The target is a DUF3783 domain-containing protein from Euryarchaeota.

Target sequence: MKKQKHIVIYGYNKEDVNKLIIFLENKLDVKLEIISASGKESFKIADILENSESTFFEEKEEKVVMFLDFLDEEIRYLLYNFSEINIPKPLFCVLTEHNIEWNFDKLIMDLKEERKHFEEKRKSESSC

Starting nanobody, numbered sequentially along the chain: QVQLVESGGGLVQPGGSLRLSCAASGRTETFLSMNWVRQPPGKGLEWVSGIDIVDDQTIYADSVEGRFTIIRDNDKKMVYLQMTSLKTEDTAVYYCAKGHSVYSYPGLDYEGQGTQVTVSS

Here is the predicted structure of the unmutated complex.
């Protein structure tokens, strides 16, 4: 029996969600349950998880993938091979005991700020 | 419950070196980065350095760049902070912290008691 894994997805259209599902299920030998955060930006992540039946997928400029119950090696595999899926690279994160209490829009803002600071620091280091 | 246990602090003279260690005990939840933060006397927390899960890419605060090195040993589930050229302003309690993203910047969770580093002549 394949292990069931859960991820929260935001900002991809349905076609790109299907590409991600196909890749992960084939490469990791798992069954995925997708939890869409589209249209739920003002809700707590905990509430999004409780009402996970949505099939609504809305494309946005920022994409988010949140891992709930993946093994470290599974996450590394996806991150290393993400370009093979041929979909835009998302902001990657994991569910924690702290961020589960955040509204999803707070999560997006936090991830964008973290990426901005990281990229600015990386540019500064490489130019010298 | 996961507990992070810091060790390796002490009293050193300016210009000295120390190596801090961070061990996870108990059940470990998934996190995408590990970080060092510090609390100087009478001040708030200050992020020092981070290392991601994917390629062990490192990043440092400007104040420690070139002097500190963060190291991960995945086999032993350990993270280290190698400190050199220590200055009096490096005096602080040092904590290791988990990060929810690969970017190693705020939103950090720490649970240990930390380890005291005192740089004084």
């Amino acid at each position: 029996m394949k292990k069931q894994k859960h991820i929260v997805i935001y900002g991809y259209n349905k076609e790109d969600v299907n590409k991600l599902i196909i890749f992960l299920e084939n490469k990791l030998d798992v069954k995925l349950e997708i939890i869409s955060a589209s249209g739920k930006e003002s809700f707590k992540i905990a509430d999004i998880l409780e009402n996970s039946e949505s099939t609504f997928f809305e494309e946005k400029e920022e994409k988010v993938v949140m891992f709930l119950d993946f093994l470290d090696e599974e996450i590394r595999y996806l991150l290393y091979n993400f370009s093979e899926i041929n979909i835009p690279k998302p902001l990657f994160c994991v569910l924690t005991e702290h961020n589960i209490e955040w509204n999803f829009d707070k999560l997006i803002m936090d991830l964008k700020e973290e990426r901005k600071h990281f990229e600015e620091k990386r540019k500064s280091e490489s130019s010298c | 419950q996961v507990q992070l246990v810091e060790s390796g602090g002490g009293l050193v003279q300016p210009g000295g070196s120390l190596r801090l260690s961070c061990a996870a005990s108990g059940r470990t939840e998934t996190f995408l980065s590990m970080n060092w933060v510090r609390q100087p006397p009478g001040k708030g927390l200050e992020w020092v350095s981070g290392i991601d899960i994917v390629d062990d890419q490192t990043i440092y605060a400007d104040s420690v760049e070139g002097r500190f090195t963060i190291i991960r040993d995945n086999d032993k589930k350990m993270v280290y902070l190698q400190m050199t050229s220590l200055k009096t302003e490096d005096t602080a309690v040092y904590y290791c912290a988990k990060g929810h993203s690969v970017y190693s910047y705020p939103g950090l969770d720490y649970e240990g008691q930390g380890t005291q580093v005192t740089v004084s002549s």

All the structures and binding effects described here are computed predictions, not measurements.

## Variant 1: p.Tyr103Leu

Carrying p.Tyr103Leu, the binder is predicted to bind far more weakly than the starting nanobody, our initial working design. The binder's Tyr103 nestles among the target's Leu91, Glu114, Arg115 and Phe118. With leucine there, the complex cannot be modelled reliably, so there are no new contacts to inspect. Leucine is hydrophobic but shorter than tyrosine, and probably cannot replace the broad, flat surface of its ring. Tyr103 stays.

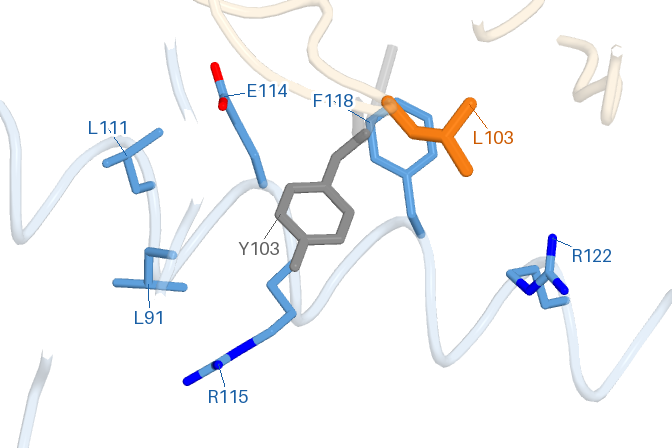
The p.Tyr103Leu site, with the old side chain in gray, the new one in orange, and target residues including Leu91, Glu114, Arg115 and Phe118 in blue. Dashes in these pictures mark polar contacts in a single prediction; the text follows the consensus of the predictions, so the two can differ.

## Variant 2: p.Tyr103Lys

In terms of predicted binding, p.Tyr103Lys makes the binder far inferior to the working design. Lysine could in principle pair with the target's Glu114, but again no trustworthy bound arrangement emerges. Since both a branched hydrophobic residue and a flexible, charged one fare badly, the site seems to depend on tyrosine's shape and bulk.

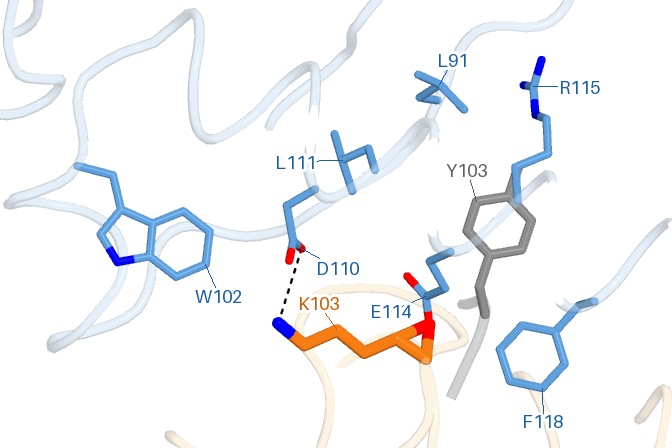
The p.Tyr103Lys change among target residues including Leu91, Glu114, Arg115 and Phe118.

## Variant 3: p.Ile59Thr

If the binder is given p.Ile59Thr, it is expected to bind about as well as the working design. Its Ile59 rests against the target's Phe118 and Lys121, and threonine keeps those partners. Elsewhere, the binder's Thr30 picks up a contact with target Val94. Isoleucine and threonine both branch close to the backbone, which may provide all the shape this spot needs. The change is not carried forward.

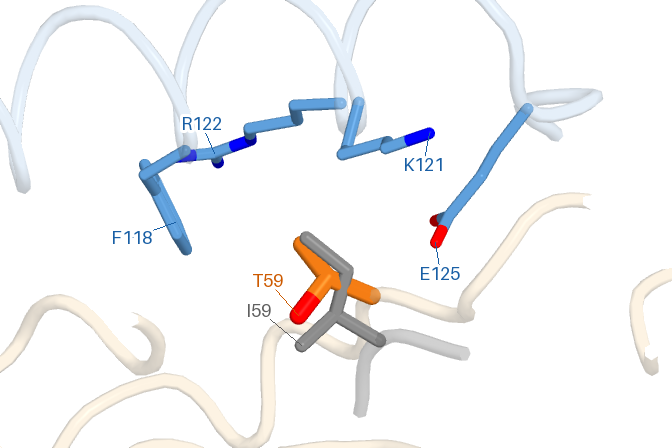
A close-up of p.Ile59Thr with the target's Phe118, Lys121, Arg122 and Glu125.

## Variant 4: p.Val54Trp

With p.Val54Trp, the binder's modelled binding is severely impaired relative to the working design. Its Val54 makes a compact hydrophobic contact with the target's Leu79, whereas the tryptophan variant cannot be placed on the target with any certainty. The large indole ring may simply have too little room, though there is no dependable structure to confirm a clash. Valine stays.

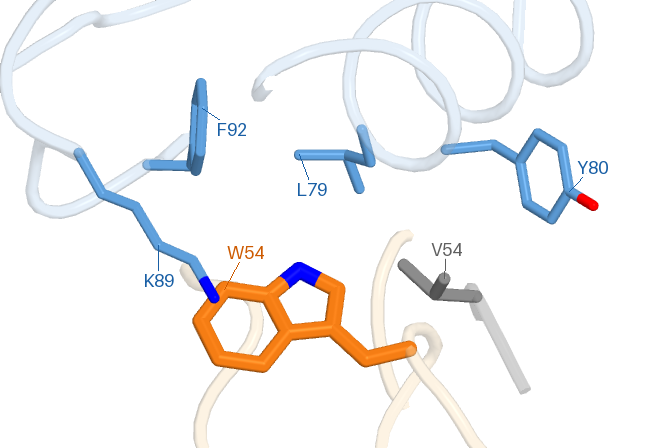
The p.Val54Trp change beside the target's Leu79, Tyr80, Lys89 and Phe92.

## Variant 5: p.Pro106Lys

For binding the target, p.Pro106Lys is predicted to make the binder superior to the working design. The binder's Pro106 only grazes the target's Asp110 and Glu114. Lysine reaches target Glu113, lying against it and forming a salt bridge, while binder Thr30 gains contact with target Val94. A long, positively charged side chain plausibly suits this acidic stretch of helix, where proline offers neither reach nor charge. Lys106 joins the working design.

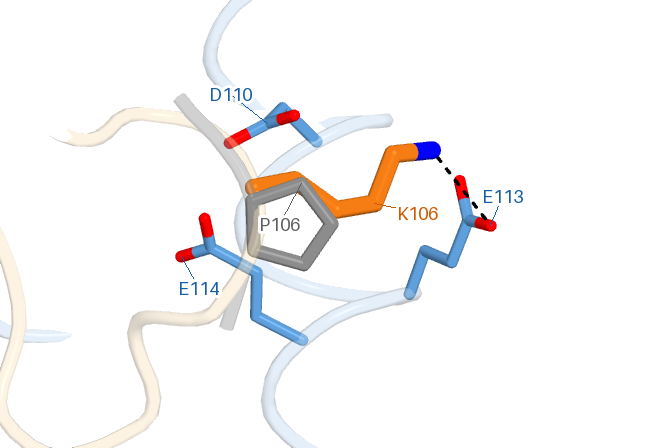
The p.Pro106Lys change with the target's Asp110, Glu113 and Glu114.

## Variant 6: p.Tyr105Thr

Given p.Tyr105Thr, the binder is expected to bind worse than the working design. Its Tyr105 lies across the target's Glu114 and His117, about a helical turn apart, but threonine reaches only His117. Other contacts go too: binder Trp47 leaves target His117, and binder Thr30 loses its hydrogen bond to the target's Phe70 backbone and its contact with Val94. Threonine appears too short to cover this face of the helix, and the change is dropped.

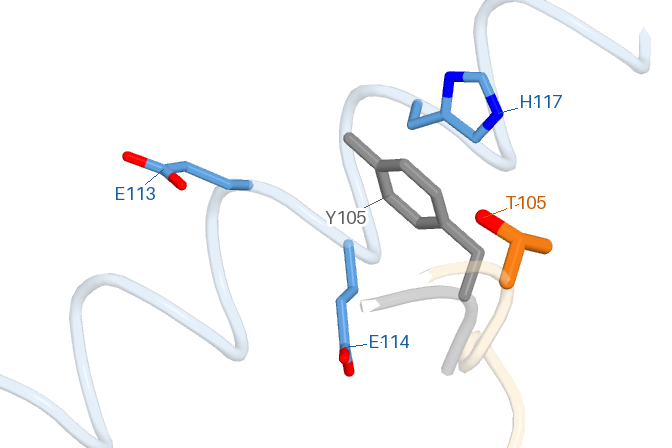
A close-up of p.Tyr105Thr with the target's Glu113, Glu114 and His117.

## Variant 7: p.His100Leu

Carrying p.His100Leu, the binder is greatly impaired in predicted binding compared with the working design. Its His100 makes a backbone-to-backbone hydrogen bond with the target's Val94, leans on target Trp102, and hydrogen-bonds to target Asn99, Asp110 and Glu114. The leucine variant yields no credible complex. Its side chain cannot form hydrogen bonds, so it would probably leave that polar cluster without a partner. His100 stays.

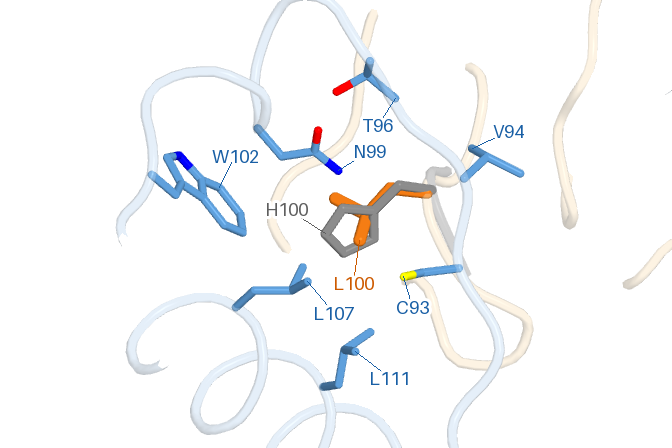
The p.His100Leu change among target residues including Val94, Asn99, Trp102 and Leu111.

## Variant 8: p.Tyr105Pro

In computed binding, p.Tyr105Pro leaves the binder inferior to the working design. Proline keeps tyrosine's contact with the target's Glu114 but loses His117, the reverse of what threonine does. Next door, binder Lys106 no longer lies snugly against target Glu113. Proline also restricts the backbone, but the simplest reading of both replacements is that position 105 needs to span Glu114 and His117 together. Tyrosine is retained.

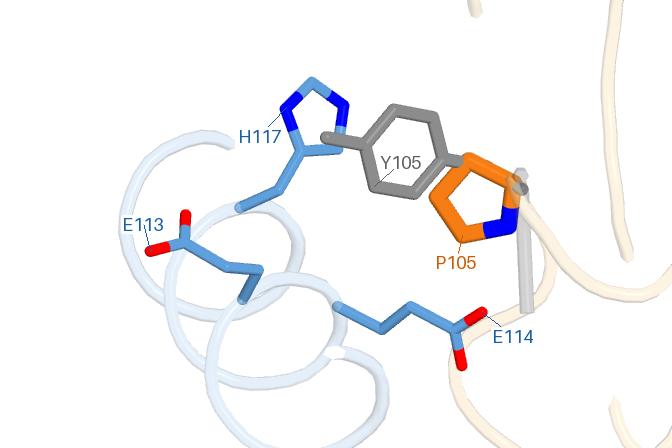
The p.Tyr105Pro change beside the target's Glu113, Glu114 and His117.

## Variant 9: p.Thr30Ser

If the binder receives p.Thr30Ser, it is predicted to bind much like the working design. Serine preserves the hydrogen bond to the target's Phe70 backbone and the contact with Val94. It gives up threonine's contact with target Ile75, and binder Lys106 loses its close fit against target Glu113. Threonine's extra methyl group therefore seems to contribute little. The working design keeps Thr30.

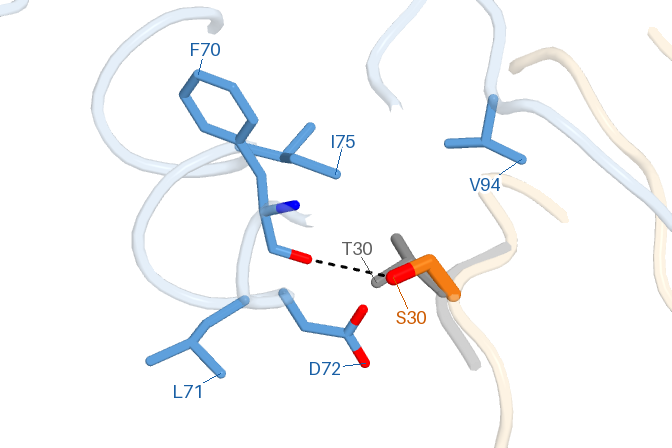
A close-up of p.Thr30Ser with target residues including Phe70, Ile75 and Val94.

## Variant 10: p.Asp109Thr

With p.Asp109Thr, the binder's modelled binding is essentially unchanged from the working design. Its Asp109 both touches and hydrogen-bonds to the target's His98, and threonine keeps the contact without the bond. Elsewhere, binder Val54 settles against target Tyr80 and bonds to it through its own backbone, while binder Lys106 sits less closely against target Glu113. These gains and losses may cancel out. The working design is left as it is.

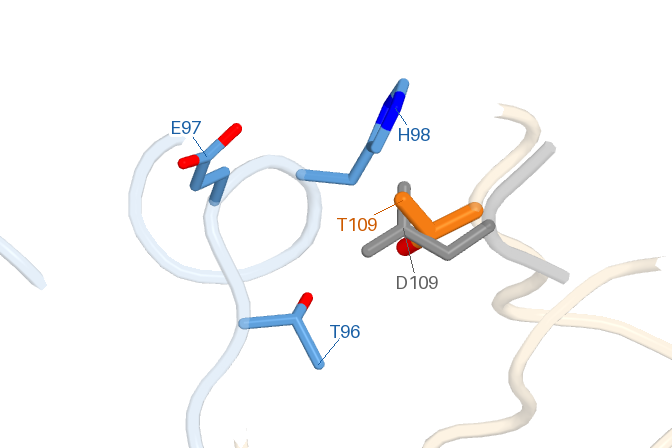
The p.Asp109Thr change with the target's Thr96, Glu97 and His98.

## Variant 11: p.Gly107Asn

In terms of predicted affinity, p.Gly107Asn lifts the binder above the working design. Having no side chain, the binder's Gly107 offers only a backbone hydrogen bond to the target's Glu114. Asparagine trades this for a hydrogen bond to target Asp110 and a contact with target Trp102. Its small amide probably fills space beside the aromatic ring while staying polar enough for an acidic neighbor. Asn107 is carried forward alongside Lys106.

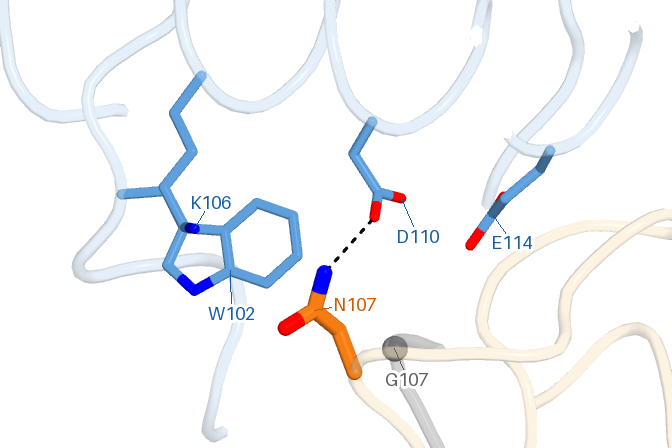
The p.Gly107Asn change near target residues including Trp102, Asp110 and Glu114.

## Variant 12: p.Tyr105Phe

Given p.Tyr105Phe, the binder is expected to hold the target about as well as the working design does. Phenylalanine covers the target's Glu114 and His117 just as tyrosine does, suggesting that the ring matters much more than the hydroxyl. Binder Glu29 also comes near the similarly charged target Glu97, with no evident net cost. With nothing to choose between them, Tyr105 stays.

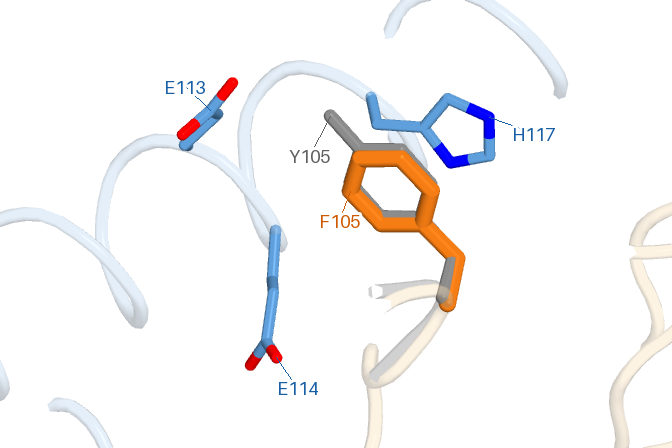
A close-up of p.Tyr105Phe with the target's Glu113, Glu114 and His117.

## Variant 13: p.Tyr105Gln

Carrying p.Tyr105Gln, the binder has weaker computed binding than the working design. Glutamine touches the target's His117 but lacks tyrosine's contact with Glu114, and binder Trp47 parts from His117. Glutamine is longer than threonine or proline, so extra length alone seems insufficient. Among the residues tried here, only the aromatic ones bridge Glu114 and His117. The change is set aside.

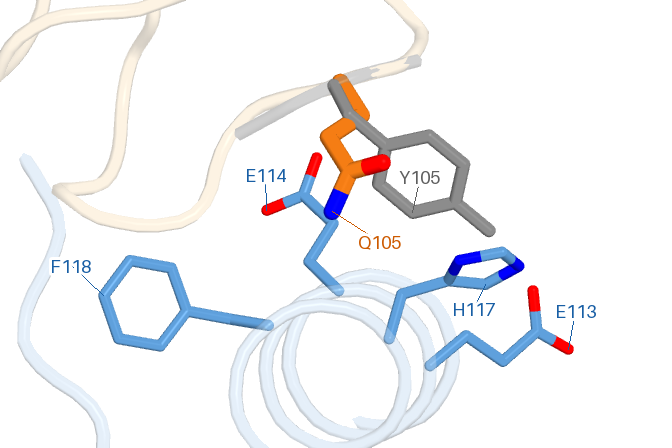
The p.Tyr105Gln change beside the target's Glu113, Glu114, His117 and Phe118.

## Variant 14: p.Ser104Arg

For binding the target, p.Ser104Arg is predicted to put the binder below the working design. Its Ser104 hydrogen-bonds to the target's Glu114. Arginine might look like a natural partner for that glutamate, yet it rests on target Phe118 instead. The hydrogen bond disappears, as does binder Tyr105's contact with Glu114. A complementary charge probably helps only if the side chain fits the gap, and arginine may be too long here. Serine stays.

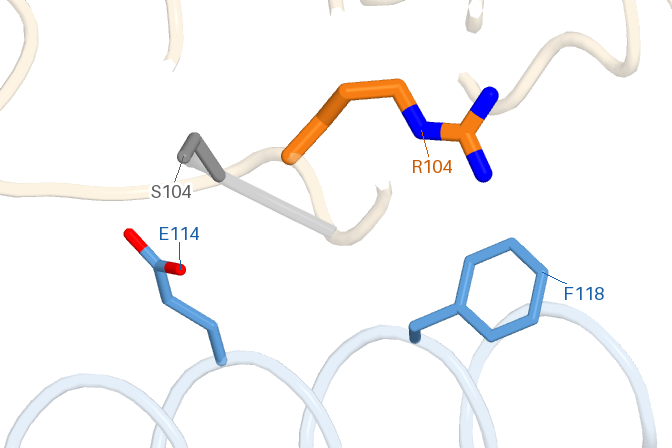
The p.Ser104Arg change with the target's Glu114 and Phe118.

## Variant 15: p.Asp109Thr with Asn107

If the binder is given p.Asp109Thr now that it carries Asn107, it is predicted to bind better than the working design. Both aspartate and threonine simply rest against the target's His98, so the contacts do not explain the gain. Unlike in variant 10, Asp109 has no hydrogen bond to lose, which may make it cheaper to replace. The same change can evidently fare differently as the surrounding loop changes. Thr109 enters the working design.

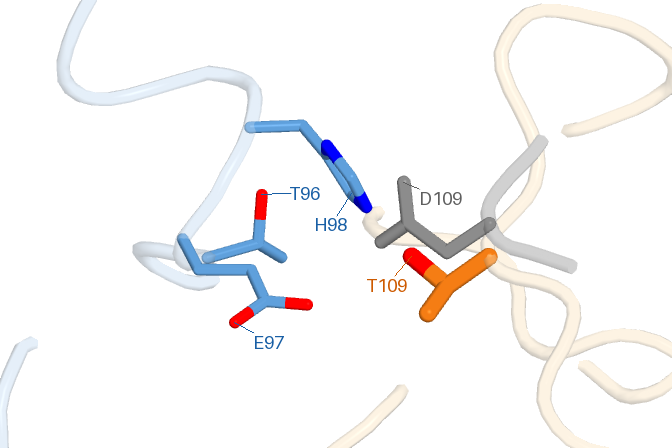
A close-up of p.Asp109Thr beside the target's Thr96, Glu97 and His98.

## Variant 16: p.His100Lys

With p.His100Lys, the binder's modelled binding is impaired relative to the working design. Lysine keeps the backbone pairing with the target's Val94 and the contact with Trp102. It replaces histidine's hydrogen bonds to target Asp110 and Glu114 with salt bridges, but loses the bond to Asn99. Binder Lys106 also gains a salt bridge to Asp110, while binder Thr109 loses touch with target His98.

Lysine's ability to engage the acidic residues may explain why it costs less than leucine. Still, histidine's compact polar ring seems to fit this cluster better than a flexible charge, and it stays.

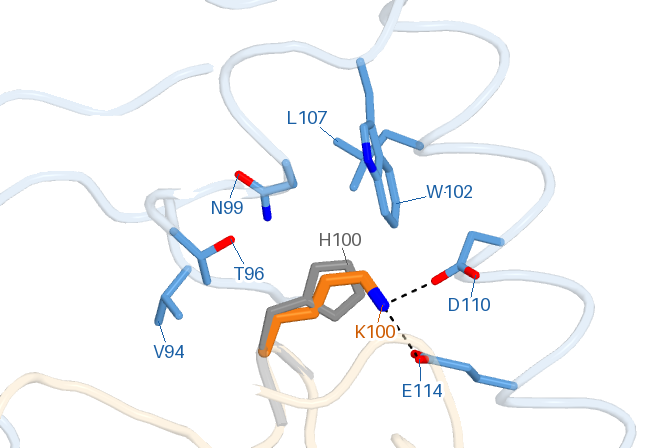
The p.His100Lys change among target residues including Val94, Asn99, Trp102, Asp110 and Glu114.

## Variant 17: p.Thr30Asn

In expected binding, p.Thr30Asn leaves the binder on par with the working design. Like threonine, asparagine hydrogen-bonds to the target's Phe70 backbone and touches Val94, and it adds a bond to target Asp72. Binder Glu29 now meets target Thr96 and bonds to the backbone of Glu97, while binder His100 reaches target Leu111. The extra contacts bring no clear benefit, perhaps because new hydrogen bonds often just replace bonds to water. Thr30 is retained.

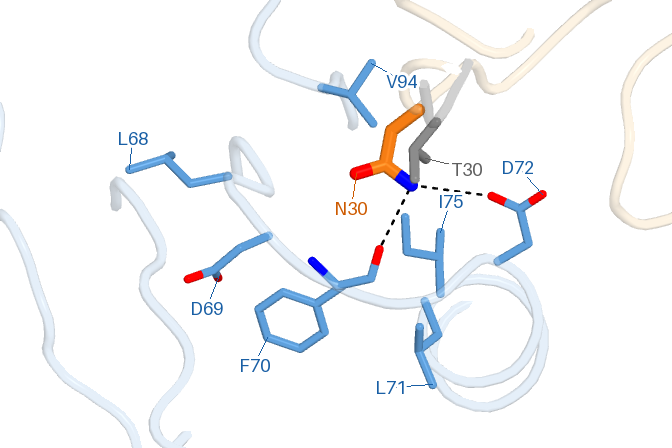
The p.Thr30Asn change with target residues including Phe70, Asp72, Ile75 and Val94.

## What this target wants

The best design overall combines p.Pro106Lys, p.Gly107Asn and p.Asp109Thr. It is predicted to bind far better than the starting nanobody, and its interface is modelled with confidence.

Final sequence: QVQLVESGGGLVQPGGSLRLSCAASGRTETFLSMNWVRQPPGKGLEWVSGIDIVDDQTIYADSVEGRFTIIRDNDKKMVYLQMTSLKTEDTAVYYCAKGHSVYSYKNLTYEGQGTQVTVSS

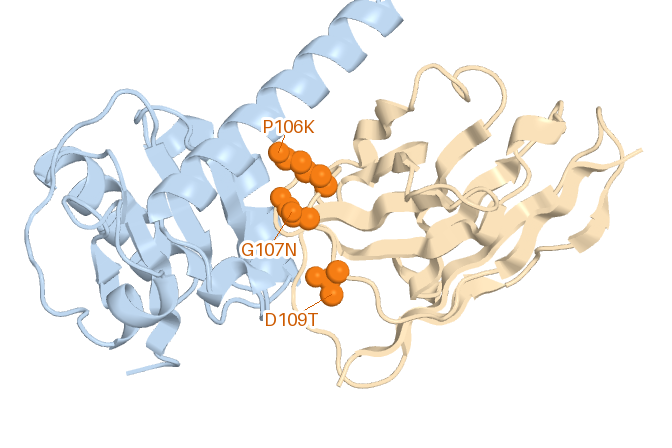
The whole final complex, with the target in pale blue, the binder in pale orange, and the side chains that differ from the start as orange spheres.

The predictions favor a binder whose loop from position 100 to 109 fits closely against the target's helical surface from Asp110 to Phe118, and against its nearby His98, Asn99 and Trp102. In the binder, they prefer histidine at 100 for the hydrogen-bond network, tyrosine at 103 for broad packing, a small polar serine at 104, and either tyrosine or phenylalanine at 105. Around that core, they reward lysine at 106 opposite target Glu113, asparagine at 107 beside target Trp102 and Asp110, and, with that asparagine present, threonine at 109.

Outside the loop, binder position 30 accepts threonine, serine or asparagine, each bonding to the target's Phe70 backbone, and position 59 accepts isoleucine or threonine. Binder Leu32 and Val54 supply hydrophobic contacts and Asp62 forms a salt bridge with target Lys121, although no variant tests positions 32 or 62.

The predictions argue most strongly against giving the binder leucine or lysine at 103, leucine at 100, or a bulky tryptophan at 54. They also discourage giving up the aromatic ring at 105, and adding positive charge merely because the target helix is acidic: it helps predicted binding at 106, but hurts at 100, 103 and 104, where the existing side chains appear to fit well already.